# Side-chain replacements in a minibinder against a TIGR03943 family protein

Our target is a bacterial putative permease subunit of the TIGR03943 family, or possibly one domain of it.

Target sequence: KKSQYLKPDTSSYFSKSAYEKEMRTAADKYLSQDSIQITNENYMEVMEAIYDYPDEFEGKTIQFTGFVYNDPSHANSQFLFRFGIIHCIADSGVYGLLTKGNTRQYENNTWITAKGKLVNHYHKELKQNLPTLEIDSFTKVDKPENPYVYRAF

Starting minibinder: LTRAERYMAEIALLLAERFPDEILAFYNRRTGLFVVVSKEILKDFGITEEEFEALQRRRGYRPVPELQ

Co-folded model of the target and the binder:
Amino acid sequence: KKSQYLKPDTSSYFSKSAYEKEMRTAADKYLSQDSIQITNENYMEVMEAIYDYPDEFEGKTIQFTGFVYNDPSHANSQFLFRFGIIHCIADSGVYGLLTKGNTRQYENNTWITAKGKLVNHYHKELKQNLPTLEIDSFTKVDKPENPYVYRAF
Amino acid sequence: LTRAERYMAEIALLLAERFPDEILAFYNRRTGLFVVVSKEILKDFGITEEEFEALQRRRGYRPVPELQ
């Protein structure tokens, strides 16, 4: 039985050109906002847009909820992410951002709502600039009833 | 690979390296794509690690530790 394995949504995304058009449209929508509201429904769309257009999103304020893994290489940096599912568990991935400026530590797997400003920071281990959330505030929250996010676009 | 896919691949490798007791990652050499789950997510879906690995191998993926 293969009902849970990958059932690709490839009809609208087979070509790189079609994907880029969809992502450009999504990015333009969020770039028109001063403060971007991230929900369970748009989580993956917003994150992928940020990953594709990090320079354009720099300086935007965002707020999102995810679970934390502390970065053992950087005392005031965390990974804040959620697992995203495209079609089924077989094609799961991680979606989220590195964070900085956090003065409070939570244990790994703690759920946090974080708010801050997007800034591109050079990451030594990955040897590239990565979109990073400079924390204005964060608050411990309960694990969501549905802890996963899904691609809707 | 899109920029988003490359970013997610880099994060997947880092998480698998840093949290091997919590994170499973798989790589498809033909496509360049990764799959990443936590052991917790597999339990939530009622899938054993062995079943999930077998599924990924059938899809052409290999566990990240088997890649040089």

Every structure here is computed, and every verdict on binding comes from a prediction, not a measurement.

## The first helix and its neighbours

We begin by changing the binder's T to Y at position 2 and A to R at position 4. Predicted affinity stays about level. In the opening loop, T2 rests on the target's Y19, while Y2 also reaches K16, E20 and M23. On the first helix, R4 gives up a backbone hydrogen bond to the target's D52 but forms salt bridges with E48 and D52. It also approaches the target's positive R151, which may offset the gain. We keep the starting design.

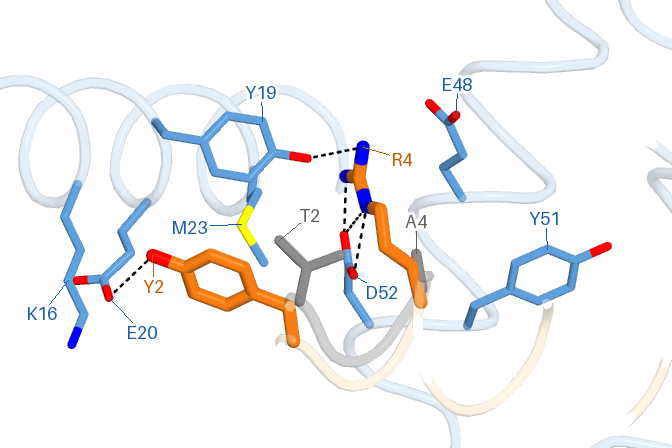
T to Y at position 2 and A to R at position 4 near the target's Y19, E48 and D52, with old side chains gray, new ones orange and target residues blue. Only one of the repeated predictions is pictured each time, with dashes for its possible hydrogen bonds; the text follows the consensus of the predictions, so the two can differ.

Next come E to Q at position 10 and R to L at position 58, and predicted binding hardly moves. Q10 still lies against the target's L126 and adds a hydrogen bond to Q128. Position 58, on the third helix, has no lasting contact either way. Neither replacement is kept.

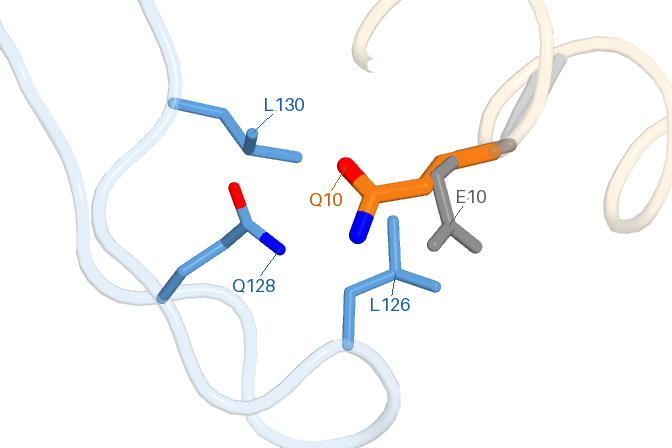
E to Q at position 10, beside the target's L126 and Q128.

The next step, L to R at position 14 and R to Y at position 59, is predicted to impair binding. R14 trades a nonpolar contact with the target's F79 for polar bonds to Y69, S73 and E125. Y59 loses the arginine's hydrogen bond to the backbone of the target's A90, and the whole binder shifts. The new polar bonds apparently cannot repay these losses.

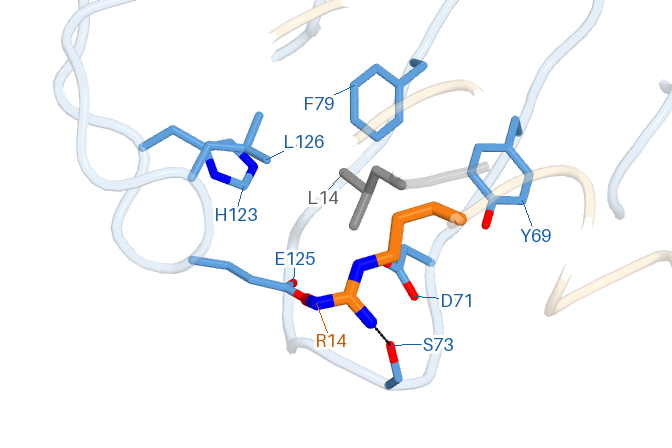
L to R at position 14, with the target's Y69, S73, F79 and E125.

With R to H at position 3 and A to W at position 4, predicted affinity falls. R3 lies against the target's D52 and P54, whereas H3 only grazes the surface. W4 meets the target's Y51 and Y95 but lacks alanine's backbone bond to D52. Both replacements let go of that aspartate, a plausible cause of the drop.

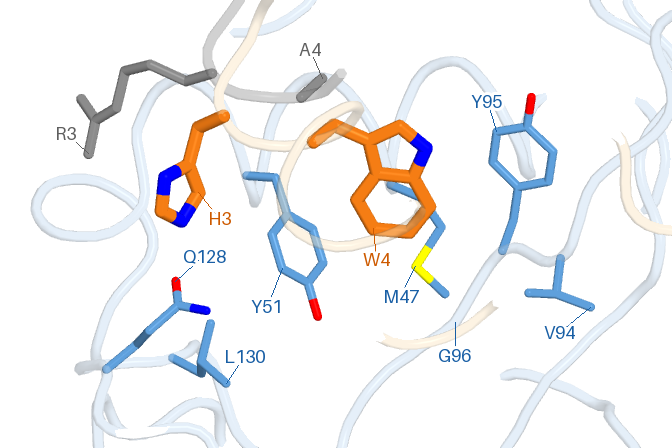
R to H at position 3 and A to W at position 4, near the target's Y51 and Y95.

## Across the target's strands and the I89 loop

Now we try M to Q at position 8 and I to M at position 41. This design is predicted to bind far more tightly. Q8 keeps methionine's contacts with the target's Y51 and Y95, and its amide adds a hydrogen bond to the backbone of V94. On the second helix, the longer, flexible M41 retains the target's F83, I89 and Y148 and also reaches I85. Each adds a contact while keeping the old ones, so either may be responsible. We carry both forward as the running best.

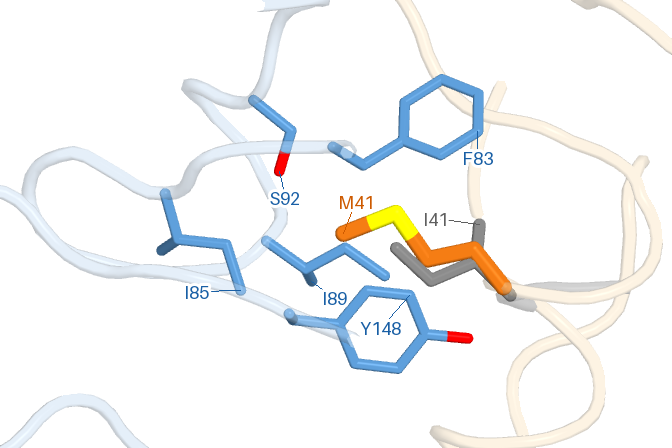
I to M at position 41, among the target's F83, I85, I89 and Y148.

Changing E to N at position 22 and F to Q at position 52 sends predicted affinity sharply down. N22, in a loop, still touches the target's Y69 but loses the hydrogen bond to it. On the third helix, F52 covers the target's I89 and A90, while Q52 makes no steady contact. Uncovering that nonpolar patch is probably costly, though the pair cannot be separated here.

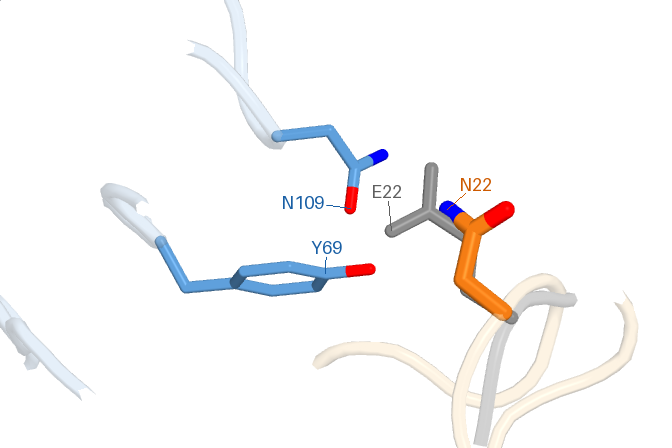
E to N at position 22, near the target's Y69 and N109.

The step with D to Y at position 44 and F to R at position 45 scores far below the running best. Y44 exchanges a hydrogen bond to the target's Y148 for one to the E145 backbone. R45 bonds to the target's Y150 but loses phenylalanine's contact with I85, as does the nearby binder residue M41. A charged group seems a poor substitute for a ring in this hydrophobic cluster.

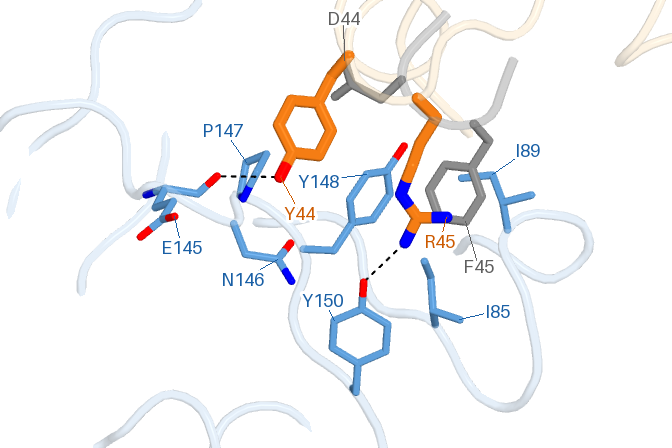
D to Y at position 44 and F to R at position 45, with the target's I85, I89, Y148 and Y150.

Then we make I to Q at position 47 and Q to F at position 56, and the design is predicted to bind much more weakly. The loop residue at 47 no longer reaches the target's I89. F56 touches the target's A90 but cannot replace glutamine's hydrogen bond to its backbone. The binder's L55 and R59 lose A90 too, suggesting a looser hold on this whole loop.

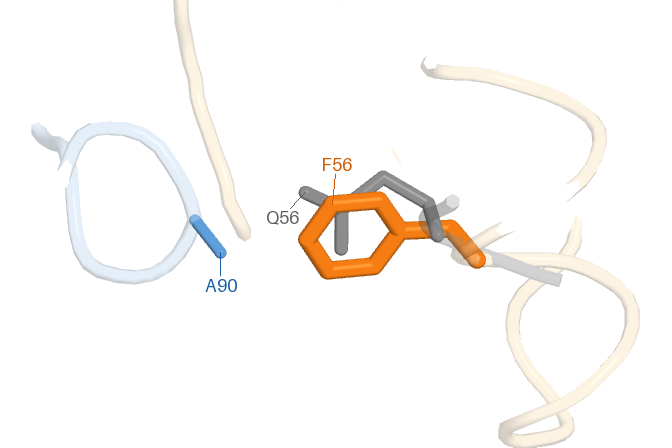
Q to F at position 56, next to the target's A90.

## The rim and the strand pairing

T to R at position 2 and E to D at position 22 leave predicted affinity essentially unchanged. R2 adds a hydrogen bond to the target's Y19 and a salt bridge to D52, and the shorter D22 preserves the bond to Y69. Extra contacts from position 2 again bring no evident benefit, perhaps because water competes for these peripheral groups. The running best stands.

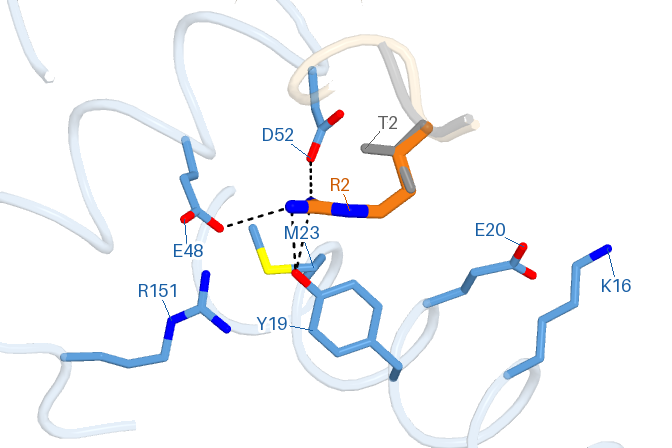
T to R at position 2, near the target's Y19 and D52.

Replacing V to Q at position 36 and I to E at position 47 is predicted to weaken binding. On the binder's second strand, Q36 keeps both the backbone pairing with the target's S92 and the contact with V94. E47, like the earlier glutamine, leaves the target's I89. That is the more visible loss, but the strand may also prefer valine's branched shape.

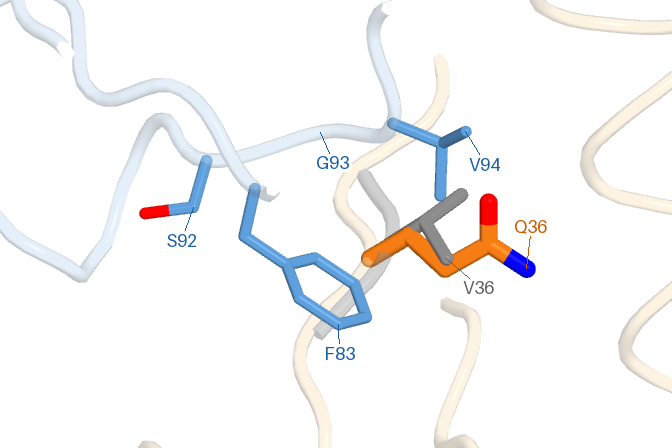
V to Q at position 36, alongside the target's S92 and V94.

Our next pair, R to M at position 18 and F to W at position 19, scores about even with the running best. M18 gives up a salt bridge to the target's E125 and a hydrogen bond to S77, and rests on D71. The larger W19 stays on the target's Y69 and spreads to F67, N108 and N109. Gains and losses may cancel. The binder's E22 also loses Y69, so that bond looks dispensable. We keep neither replacement.

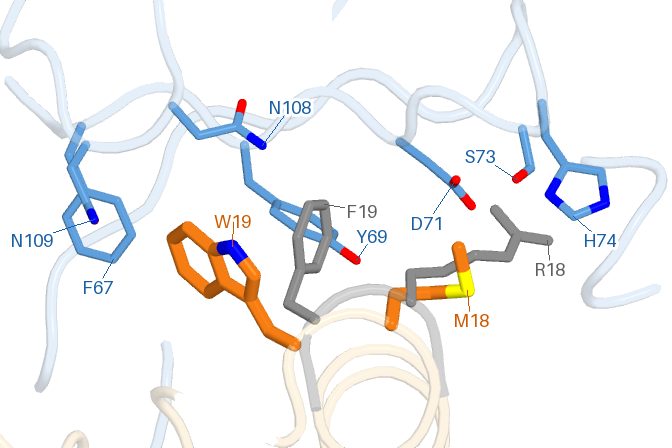
R to M at position 18 and F to W at position 19, with the target's F67, Y69, D71 and N109.

With E to A at position 10 and I to M at position 47, predicted binding again holds steady. A10 keeps the target's L126 without bonding to Q128, so glutamate appears unnecessary. M47 only brushes the target's I89, yet is tolerated, unlike the pairs containing a polar residue there. Nonpolar character may matter more at 47 than close contact. The running best is unchanged.

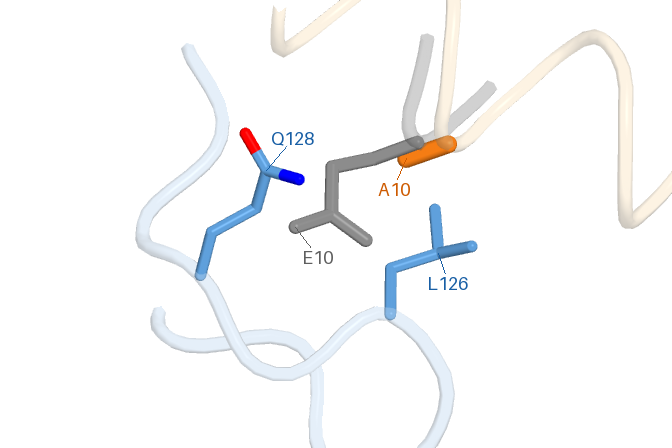
E to A at position 10, by the target's L126 and Q128.

## Along the first and second helices

We turn to A to E at position 4 and F to V at position 45, and predicted affinity falls steeply. E4 keeps the backbone bond to the target's D52 but brings a negative charge close to E48. The small V45 touches the target's I89 and loses I85 and Y148. Repulsion and lost packing could both contribute.

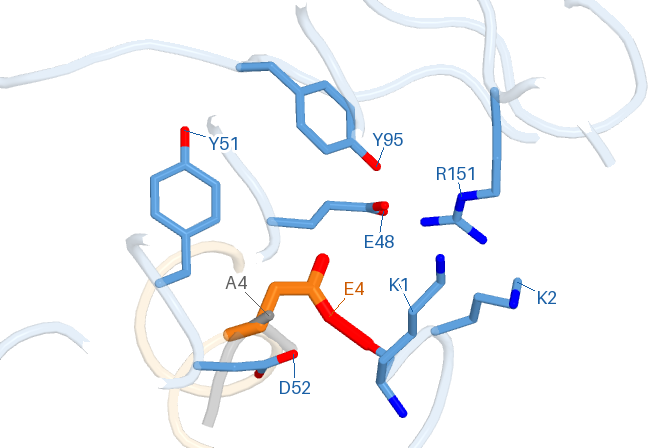
A to E at position 4, near the target's E48, Y51 and D52.

E to I at position 10 and R to I at position 62 are together predicted to improve binding. I10 lies against the target's L126 and Q128, replacing a hydrogen bond with nonpolar contact. Since glutamine and alanine brought no gain, a larger hydrophobic group may suit this spot. Loop position 62 has no steady target contact before or after, though an indirect effect remains possible. Both replacements enter the running best.

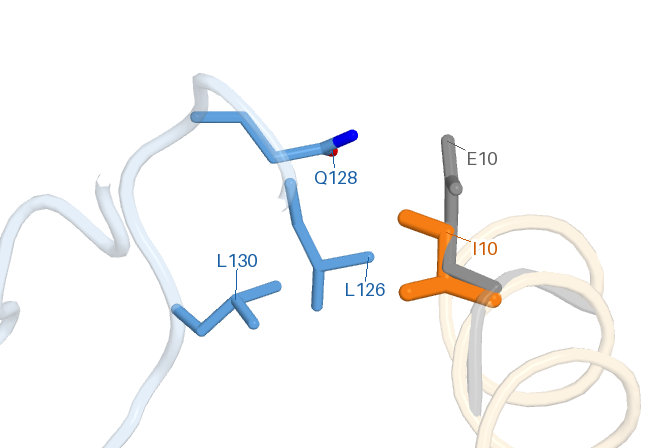
E to I at position 10, against the target's L126 and Q128.

Now Q to M at position 8 and M to I at position 41 restore the original residues, and the result is predicted to bind far more weakly. The hydrogen bond from position 8 to the target's V94 backbone disappears, as does the contact from 41 to I85. This supports the value of Q8 and M41 as a pair, without dividing the credit.

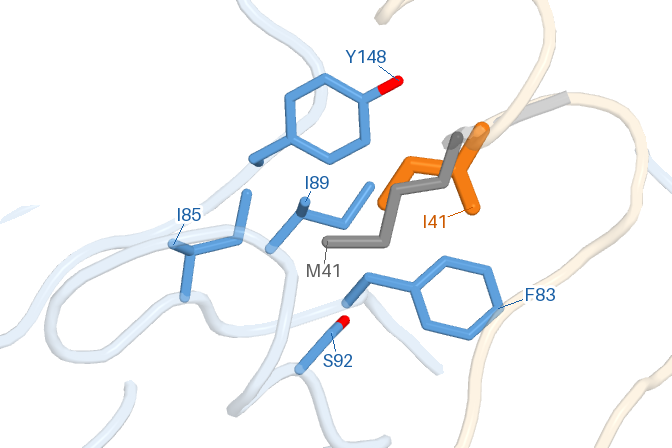
M to I at position 41, with the target's F83, I85, I89 and Y148.

A to L at position 4 and V to Q at position 36 give a design that scores below the running best. L4 touches the target's E48, Y51 and Y95 but, like tryptophan, loses the backbone bond to D52. Q36 again preserves valine's contacts, so these do not explain any cost it carries.

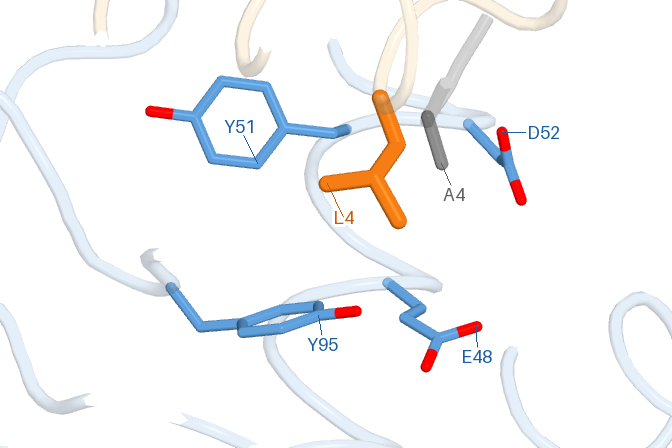
A to L at position 4, among the target's E48, Y51, D52 and Y95.

## What the target wants

The overall best design carries Q8, I10, M41 and I62, and is predicted to bind far more tightly than the start, with a confidently modelled interface.

Its sequence: LTRAERYQAIIALLLAERFPDEILAFYNRRTGLFVVVSKEMLKDFGITEEEFEALQRRRGYIPVPELQ

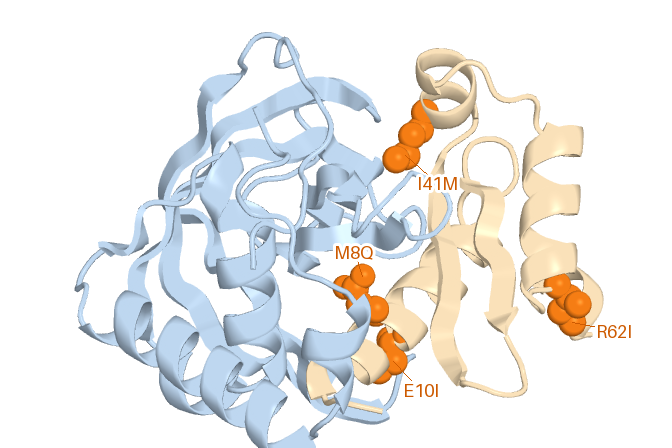
The final complex, with the target pale blue, the binder pale orange and side chains that differ from the start as orange spheres.

The predictions favor sizeable hydrophobic side chains around the target's F83, I85, I89 and Y148, supplied by the binder's M41, F45 and F52, with a nonpolar residue at 47. Along the first helix, they favor I10 against the target's L126 and L14 against F79, while the untested Y7, I11 and L15 complete that face.

The favored designs also bond to the target's backbone: Q8 to V94, Y7 to G96, the V36 backbone to S92, and Q56 and R59 to A90. At position 4, alanine is sufficient, and arginine is tolerated near the target's acidic E48 and D52.

Because replacements come in pairs, individual preferences remain inferences. The predictions argue against acidic or bulky hydrophobic residues at 4, a small or charged residue at 45, polar residues at 14, 36, 47 or 52, and aromatic rings in place of the hydrogen-bond donors at 56 and 59.